# Side-chain replacements in a nanobody against a SnoaL-like protein

The target is a SnoaL-like domain-containing protein from Pseudomonadota.

Target sequence: MTANFTGPLEDRVAIREVIETYADAVNRFDEELWASLWVEDSHWDLSHYPELGIVNGKRAIVDLWRSAMPAYPQLSFMVTIGAIRVDGDAAEARAYISEVYAEPGTERDKRARACYNDRLVRRDGRWFLQSRVFNIIHQT

Starting nanobody sequence: QLQLVESGGGLVQAGGSMRLSCAASGTLSIYEMGWHRQAPGKQRELVAKIDDDGIYYDDSVKGRFTISRDNTKNTVYLQMNSLKVEDTAVYYCAARLSKDSRFYYWGQGTQVTVSS

Computed backbone of the complex, before any changes:
């Protein structure tokens, strides 16, 4: 049985902060901060949405995020981290996402629950997202 | 993939009319098409949309603007009547492929300027 949290404490704290900073950047619509969390050769796997698939490269990832956010000015993005496993300069994480948002033209809040399966890398003393795989759990 | 091409727009005097159109390239089934607008210094806001569940208009344009969609559902139009200076904005065509998707495809936008 593999423990949920393994590896050096300082690395696990830094990775937790990357994932929580991601959530903060979404909630504050802070594109520069959000972009800073990805390495140049990164992957955002949105294959749940067949029209999107896997988005490859930091530039394409940020362009898609910038395109998506104008529709949801009151989005709330919450995260609970389930696992962080560090192996040298690489890590895996599992993060549970709860989003509350209103679709344009409605007054009712909608909810989505999802899970991100992440790979992270340490470069130049900092941890970055190398890939995030989005899996929907439930949405209304 | 899906590309949206807006046409129309330009300068018009208050009280005038203008028609915007937006064509989606390809043969993909599209659940929702609509128009959003963004004035300088403001957030982009929904103006009107049409989907399988019906038509929506923002209160500020209700009675003045009419959205319609052709039989193929690949082209959407916005007829804008009784235009006001407050309607000045960049108008963006938007499309969503399914009810479950939260990701929009956007056109490049067209400027509508209403002069007094």
């Amino acid at each position: 049985m593999t423990a949920n949290f393994t590896g050096p404490l300082e690395d696990r704290v830094a990775i937790r902060e990357v994932i929580e900073t991601y959530a903060d950047a979404v909630n504050r619509f802070d594109e520069e901060l959000w972009a800073s969390l990805w390495v140049e050769d990164s992957h955002w796997d949105l294959s749940h949405y067949p029209e999107l698939g896997i988005v490859n490269g930091k530039r394409a990832i940020v362009d898609l995020w910038r395109s998506a956010m104008p529709a949801y000015p009151q989005l709330s993005f919450m995260v609970t981290i389930g696992a962080i496993r560090v192996d040298g300069d690489a890590a895996e994480a599992r993060a549970y996402i709860s989003e509350v948002y209103a679709e344009p033209g409605t007054e009712r809040d909608k909810r989505a629950r999802a899970c991100y399966n992440d790979r992270l890398v340490r470069r130049d003393g900092r941890w970055f997202l190398q890939s995030r795989v989005f899996n929907i759990i439930h949405q209304t | 993939q899906l590309q949206l091409v807006e046409s129309g727009g330009g300068l018009v005097q208050a009280g005038g009319s203008m028609r915007l159109s937006c064509a989606a390239s390809g043969t993909l089934s599209i659940y929702e098409m609509g128009w959003h607008r963004q004035a300088p210094g403001k957030q982009r806001e929904l103006v009107a949309k049409i989907d399988d569940d019906g038509i929506y208009y923002d209160d500020s344009v209700k009675g003045r603007f009419t959205i319609s969609r052709d039989n193929t559902k690949n082209t959407v139009y916005l007829q804008m009547n009784s235009l006001k200076v407050e309607d000045t904005a960049v108008y963006y065509c938007a499309a969503r492929l399914s009810k479950d998707s939260r990701f929009y495809y956007w056109g490049q936008g067209t400027q509508v300027t209403v002069s007094s």

All structures and binding outcomes described here are computed, and none has been tested by experiment.

## CDR3 and the surface beneath it

The first variant combines Y56N, D100F and F103Q, and evaluating it suggests poorer binding than the starting design, which remains the baseline. In that design, binder Y56 in CDR2 rests on target G105, and binder D100 in CDR3 makes a backbone hydrogen bond to target Q139. Binder F103 lies against target L46, Y49, L52, L64 and A68, a largely hydrophobic patch.

The variant cannot be placed reliably on the target, so its new contacts are unknown. Polar glutamine is plausibly a poor match for that patch, although any of the three replacements could contribute.

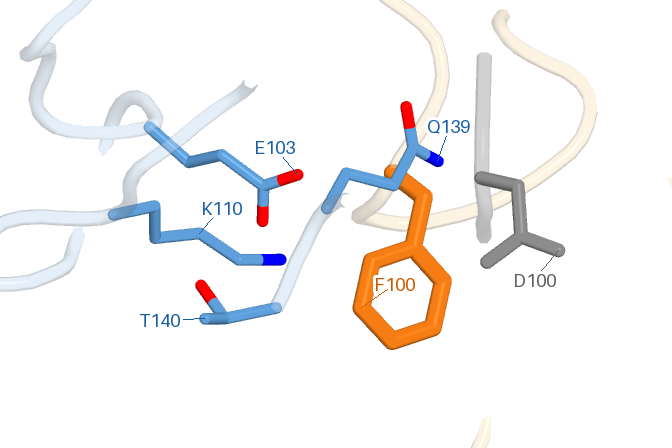
D100F, overlaid on the earlier design's pose, with the old side chain in gray, the new one in orange and target E103, K110, Q139 and T140 in blue. The close-ups each come from a single predicted structure, whose polar contacts are dashed; the description keeps to bonds found in a majority of the models.

For K99R, S101G and F103P together, the model predicts severely impaired binding, and the baseline stands. Binder K99 only grazes target E103, but binder S101 hydrogen-bonds to target E51, and binder F103 covers the hydrophobic patch. Again no dependable pose emerges. Glycine removes a hydroxyl and loosens the backbone, while proline removes an aromatic ring and constrains the backbone, so both the contacts and the shape of CDR3 may suffer.

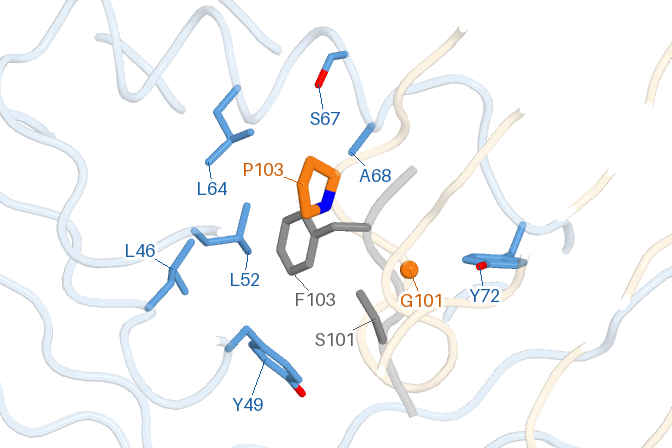
F103P and S101G, with target L46, Y49, L52, L64, S67, A68 and Y72.

With S98D, the nanobody is expected to grip the target about as well as before. Neither serine nor aspartate makes a lasting target contact from this CDR3 position, which probably explains why the added charge is tolerated. The baseline keeps serine.

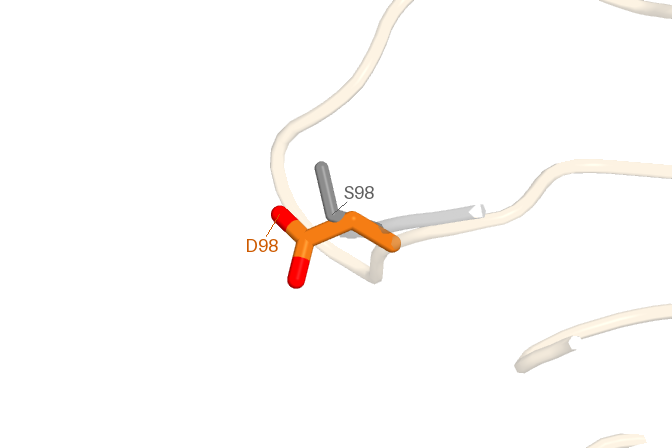
S98D, with no target residue near enough to be drawn.

By the model's reckoning, the D100N variant binds about as well as the baseline, and it is not adopted. The backbone hydrogen bond to target Q139 gives way to glancing contacts with target Y49 and Q139. Neither that bond nor the negative charge appears essential.

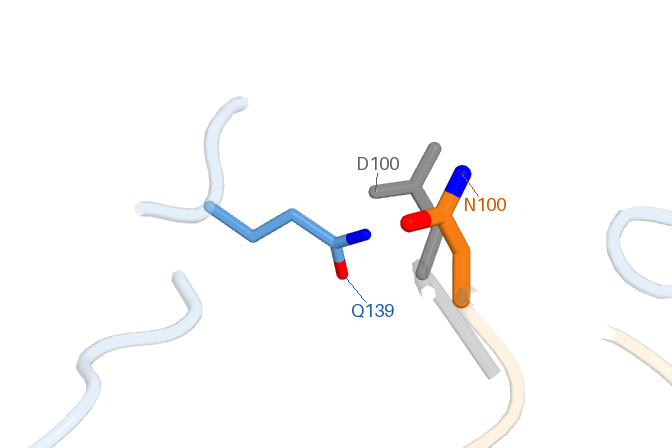
D100N beside target Q139.

For the combination of Y56D, L97I and Y105M, the predicted verdict is little change, so the baseline is retained. Binder position 56 loses its contact with target G105, while framework L46 of the binder gains one. In CDR3, isoleucine at 97 lies against target E51 just as leucine does, and position 105 exchanges a faint contact with target E51 for another with target L52. These modest changes may each be harmless, or they may offset one another.

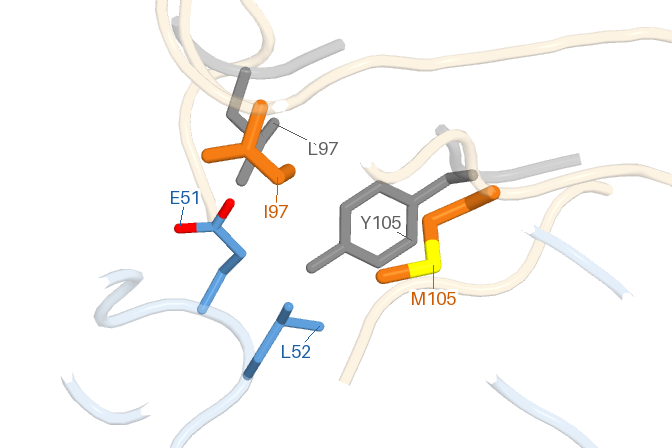
L97I and Y105M, with target E51 and L52.

R102L renders the nanobody a weaker binder in the model and is set aside. Binder R102 forms a salt bridge with target E99, lies against target Y72 and Y101, and makes a backbone hydrogen bond to Y72. Arginine suits such a site because its long side chain can run along aromatic rings and still deliver a charge to a carboxylate. The leucine variant has no reliable pose, but its shorter reach and lack of charge are likely liabilities.

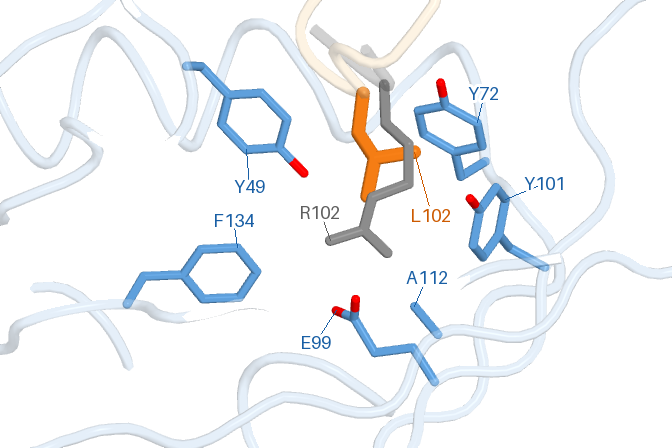
R102L among target Y49, Y72, E99, Y101, A112 and F134.

## CDR1, CDR2 and the aromatic residues of CDR3

Evaluating D51N, Y56E and F103Y together suggests much better binding, and this variant becomes the baseline. Binder position 51 in CDR2 has no stable target contact before or after. Binder E56 trades the tyrosine's packing against target G105 for a salt bridge with target R108. Binder Y103 stays against target L52, L64 and A68, gives up target L46 and Y49, and adds a hydrogen bond to target S67. Tyrosine seems well matched to a hydrophobic patch with a polar rim.

The framework adjusts too: binder H36 hydrogen-bonds to the backbone of target P104, and binder L46 leaves P104 to form a backbone-to-backbone hydrogen bond with target G105. Binder R44 and R102 lose their packing against target P70 and Y72, respectively. This variant alone cannot apportion the gain among its replacements.

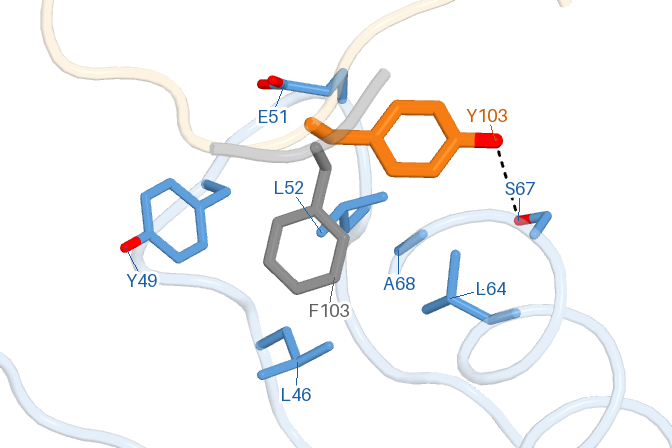
F103Y, with target L46, Y49, E51, L52, L64, S67 and A68.

For Y31D, the model reports improved binding, and the replacement joins the baseline. Neither residue at this CDR1 position holds a contact with the target, so the effect is presumably indirect. Target E103 loses its salt bridge with binder R96, and its like-charged neighbor is now binder E56 instead of E32. Binder H36 switches from hydrogen bonding to packing at target P104. These mixed changes do not clearly explain the gain.

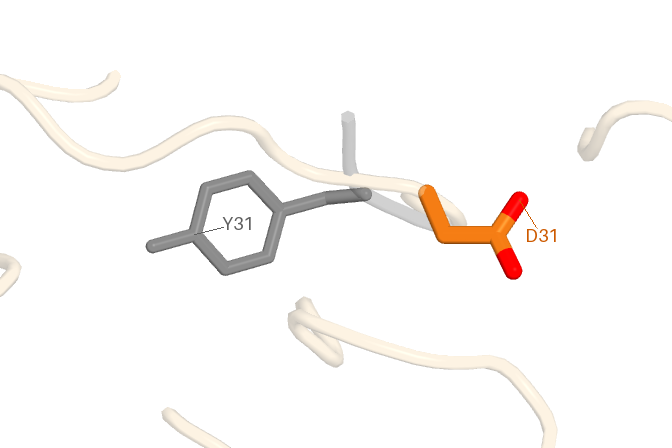
Y31D, with no target residue close enough to appear.

With E56Y, the nanobody is predicted to grip the target far less well, so glutamate stays. Restoring the original tyrosine removes the charge that pairs with target R108 and leaves no trustworthy pose. This reversal isolates one member of the earlier triple replacement. It suggests that the salt bridge is worth considerably more than any repulsion between binder E56 and nearby target E103.

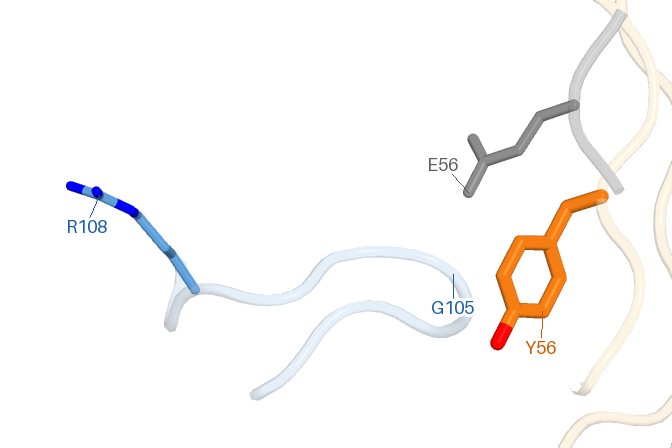
E56Y, with target G105 and R108.

According to the model, the Y104L variant is a far weaker binder than the baseline, and it is discarded. Binder Y104 in CDR3 lies against target P104, and aromatic faces often pair favorably with proline rings. Leucine is hydrophobic but offers no such flat face. That may account for the loss, though the variant's pose is too uncertain to confirm it.

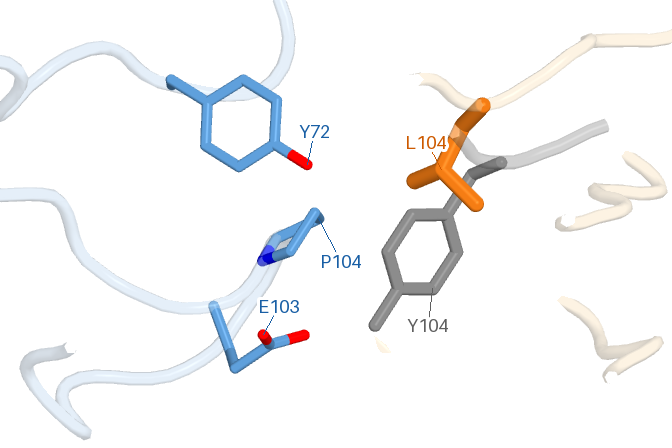
Y104L, with target Y72, E103 and P104.

## Charged and polar contacts around the site

For Y105R, the computed verdict is weakened binding, and the baseline keeps tyrosine. Binder Y105 only brushes target E51. Arginine forms no salt bridge with that glutamate and merely skims target L52. Elsewhere, binder S98 gains a hydrogen bond to target E51, and binder Y103 gains packing against target Y49. The contacts leave the decline unexplained, but they illustrate that placing a positive charge near an acidic residue does not guarantee an ion pair.

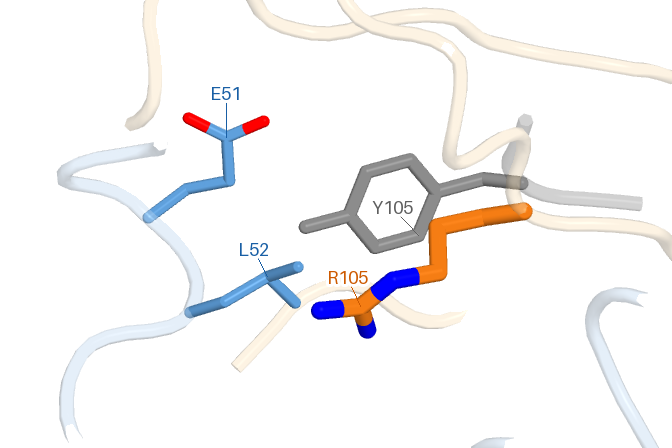
Y105R beside target E51 and L52.

R102Y makes the nanobody less potent in predicted binding and is not carried forward. Tyrosine preserves the backbone hydrogen bond to target Y72 and the contact with target Y101, and it lies against target Y72 in place of Y49. The salt bridge to target E99 disappears. Since both leucine and tyrosine fall short here, the site probably rewards arginine's charge as well as its packing.

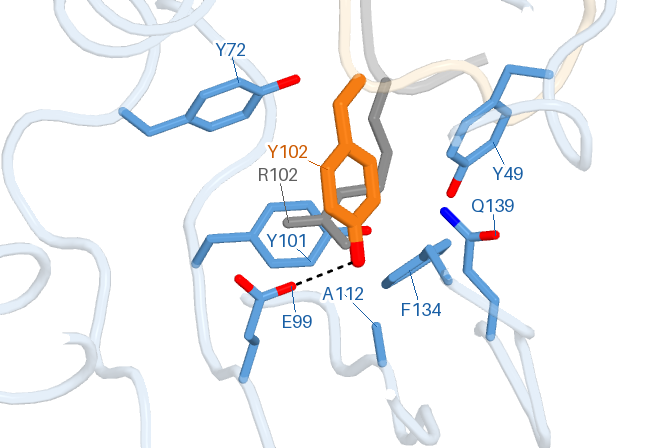
R102Y among target Y49, Y72, E99, Y101, A112, F134 and Q139.

Modeling E56T suggests much poorer binding, and the baseline is unchanged. Threonine touches target G105 but cannot form the salt bridge to target R108, and the nanobody shifts on the target. Binder H36 loses target P104, and binder L46 loses its hold on target G105 and T106.

Several contacts of the starting design return: binder R44 with target P70, binder K49 with the backbone of target P104, and binder R96 with target E103. Binder E56 therefore seems to help anchor the baseline's pose. Reach may matter alongside charge, because the shorter aspartate, tried earlier in a different background, makes no stable contact.

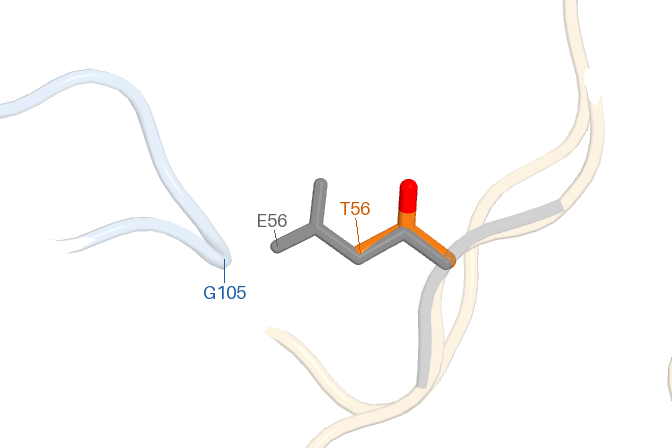
E56T near target G105, with the old binder overlaid on the new pose.

For S101D, the model indicates greatly impaired binding, so serine is retained. Binder S101 hydrogen-bonds to target E51, whereas aspartate contacts target Y49 and hydrogen-bonds to target Q139. Binder L2 and L28 pick up contacts with target E51, and binder Y103 loses target A68. A reasonable inference is that exchanging a hydrogen-bond donor for a negative charge repels E51 and disturbs the seating of CDR3. The added contacts apparently do not compensate.

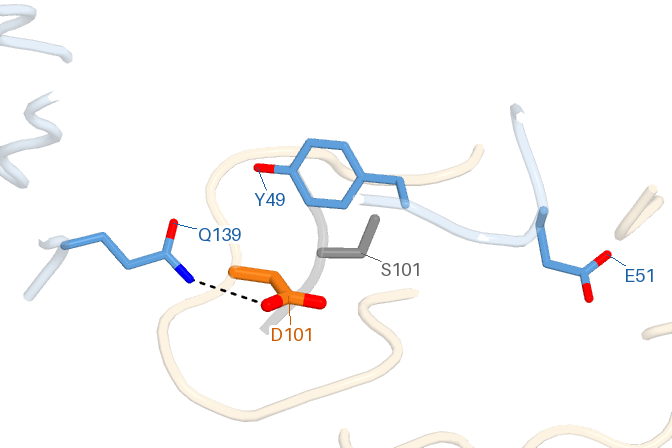
S101D, with target Y49, E51 and Q139.

With R96L, the nanobody is predicted to grip the target better, and the variant becomes the baseline. Binder R96 in CDR3 has only marginal contact with target E103 once Y31D is in place, and leucine makes no consistent target contact. Removing a charge that lacks a firm partner on the target may help, or leucine may support the loop's shape. The contacts themselves do not reveal the cause.

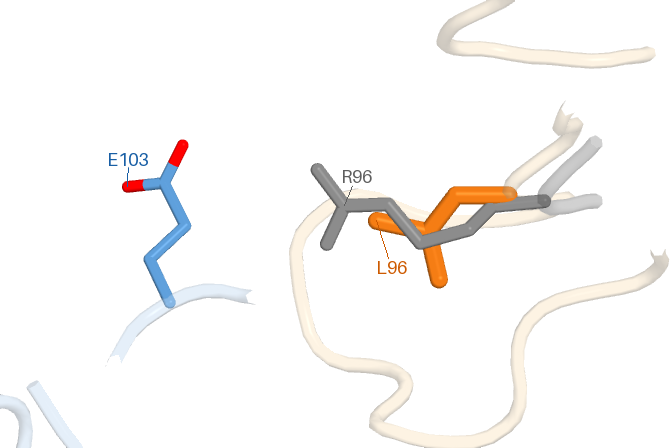
R96L, with target E103.

## The interface as a whole

The best design carries Y31D, D51N, Y56E, R96L and F103Y. It is predicted to bind far better than the starting nanobody, and its interface is modeled with confidence.

Final nanobody sequence: QLQLVESGGGLVQAGGSMRLSCAASGTLSIDEMGWHRQAPGKQRELVAKINDDGIEYDDSVKGRFTISRDNTKNTVYLQMNSLKVEDTAVYYCAALLSKDSRYYYWGQGTQVTVSS

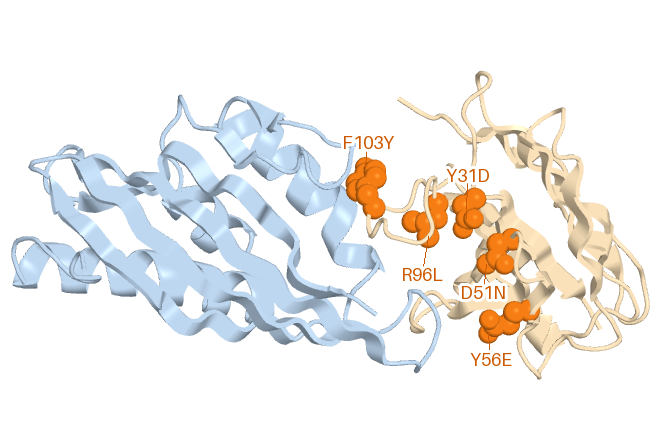
The whole final complex, with the target in pale blue, the binder in pale orange and the side chains that differ from the start as orange spheres.

The predictions favor a binder with two well-placed charges: glutamate at 56 to reach target R108, and arginine at 102 to pair with target E99 among the target's tyrosines. They also favor an aromatic ring at binder 104 against target P104, and a small hydrogen-bond donor, serine, at binder 101 facing target E51. Tyrosine at binder 103 suits target L52, L64, A68 and S67, although no variant tests that position alone. Binder framework residues H36, L46 and K49 or their CDR2 neighbors line the target loop from E103 to T106.

Away from the firm contacts, the model prefers aspartate at binder 31 and leucine at 96 for unclear reasons, and it tolerates S98D and D100N. It argues against tyrosine or threonine in place of binder E56, an uncharged residue at 102, leucine at 104, aspartate at 101 and arginine at 105. Removing the aromatic ring at binder 103 also looks risky, since both combinations that do so lower predicted binding.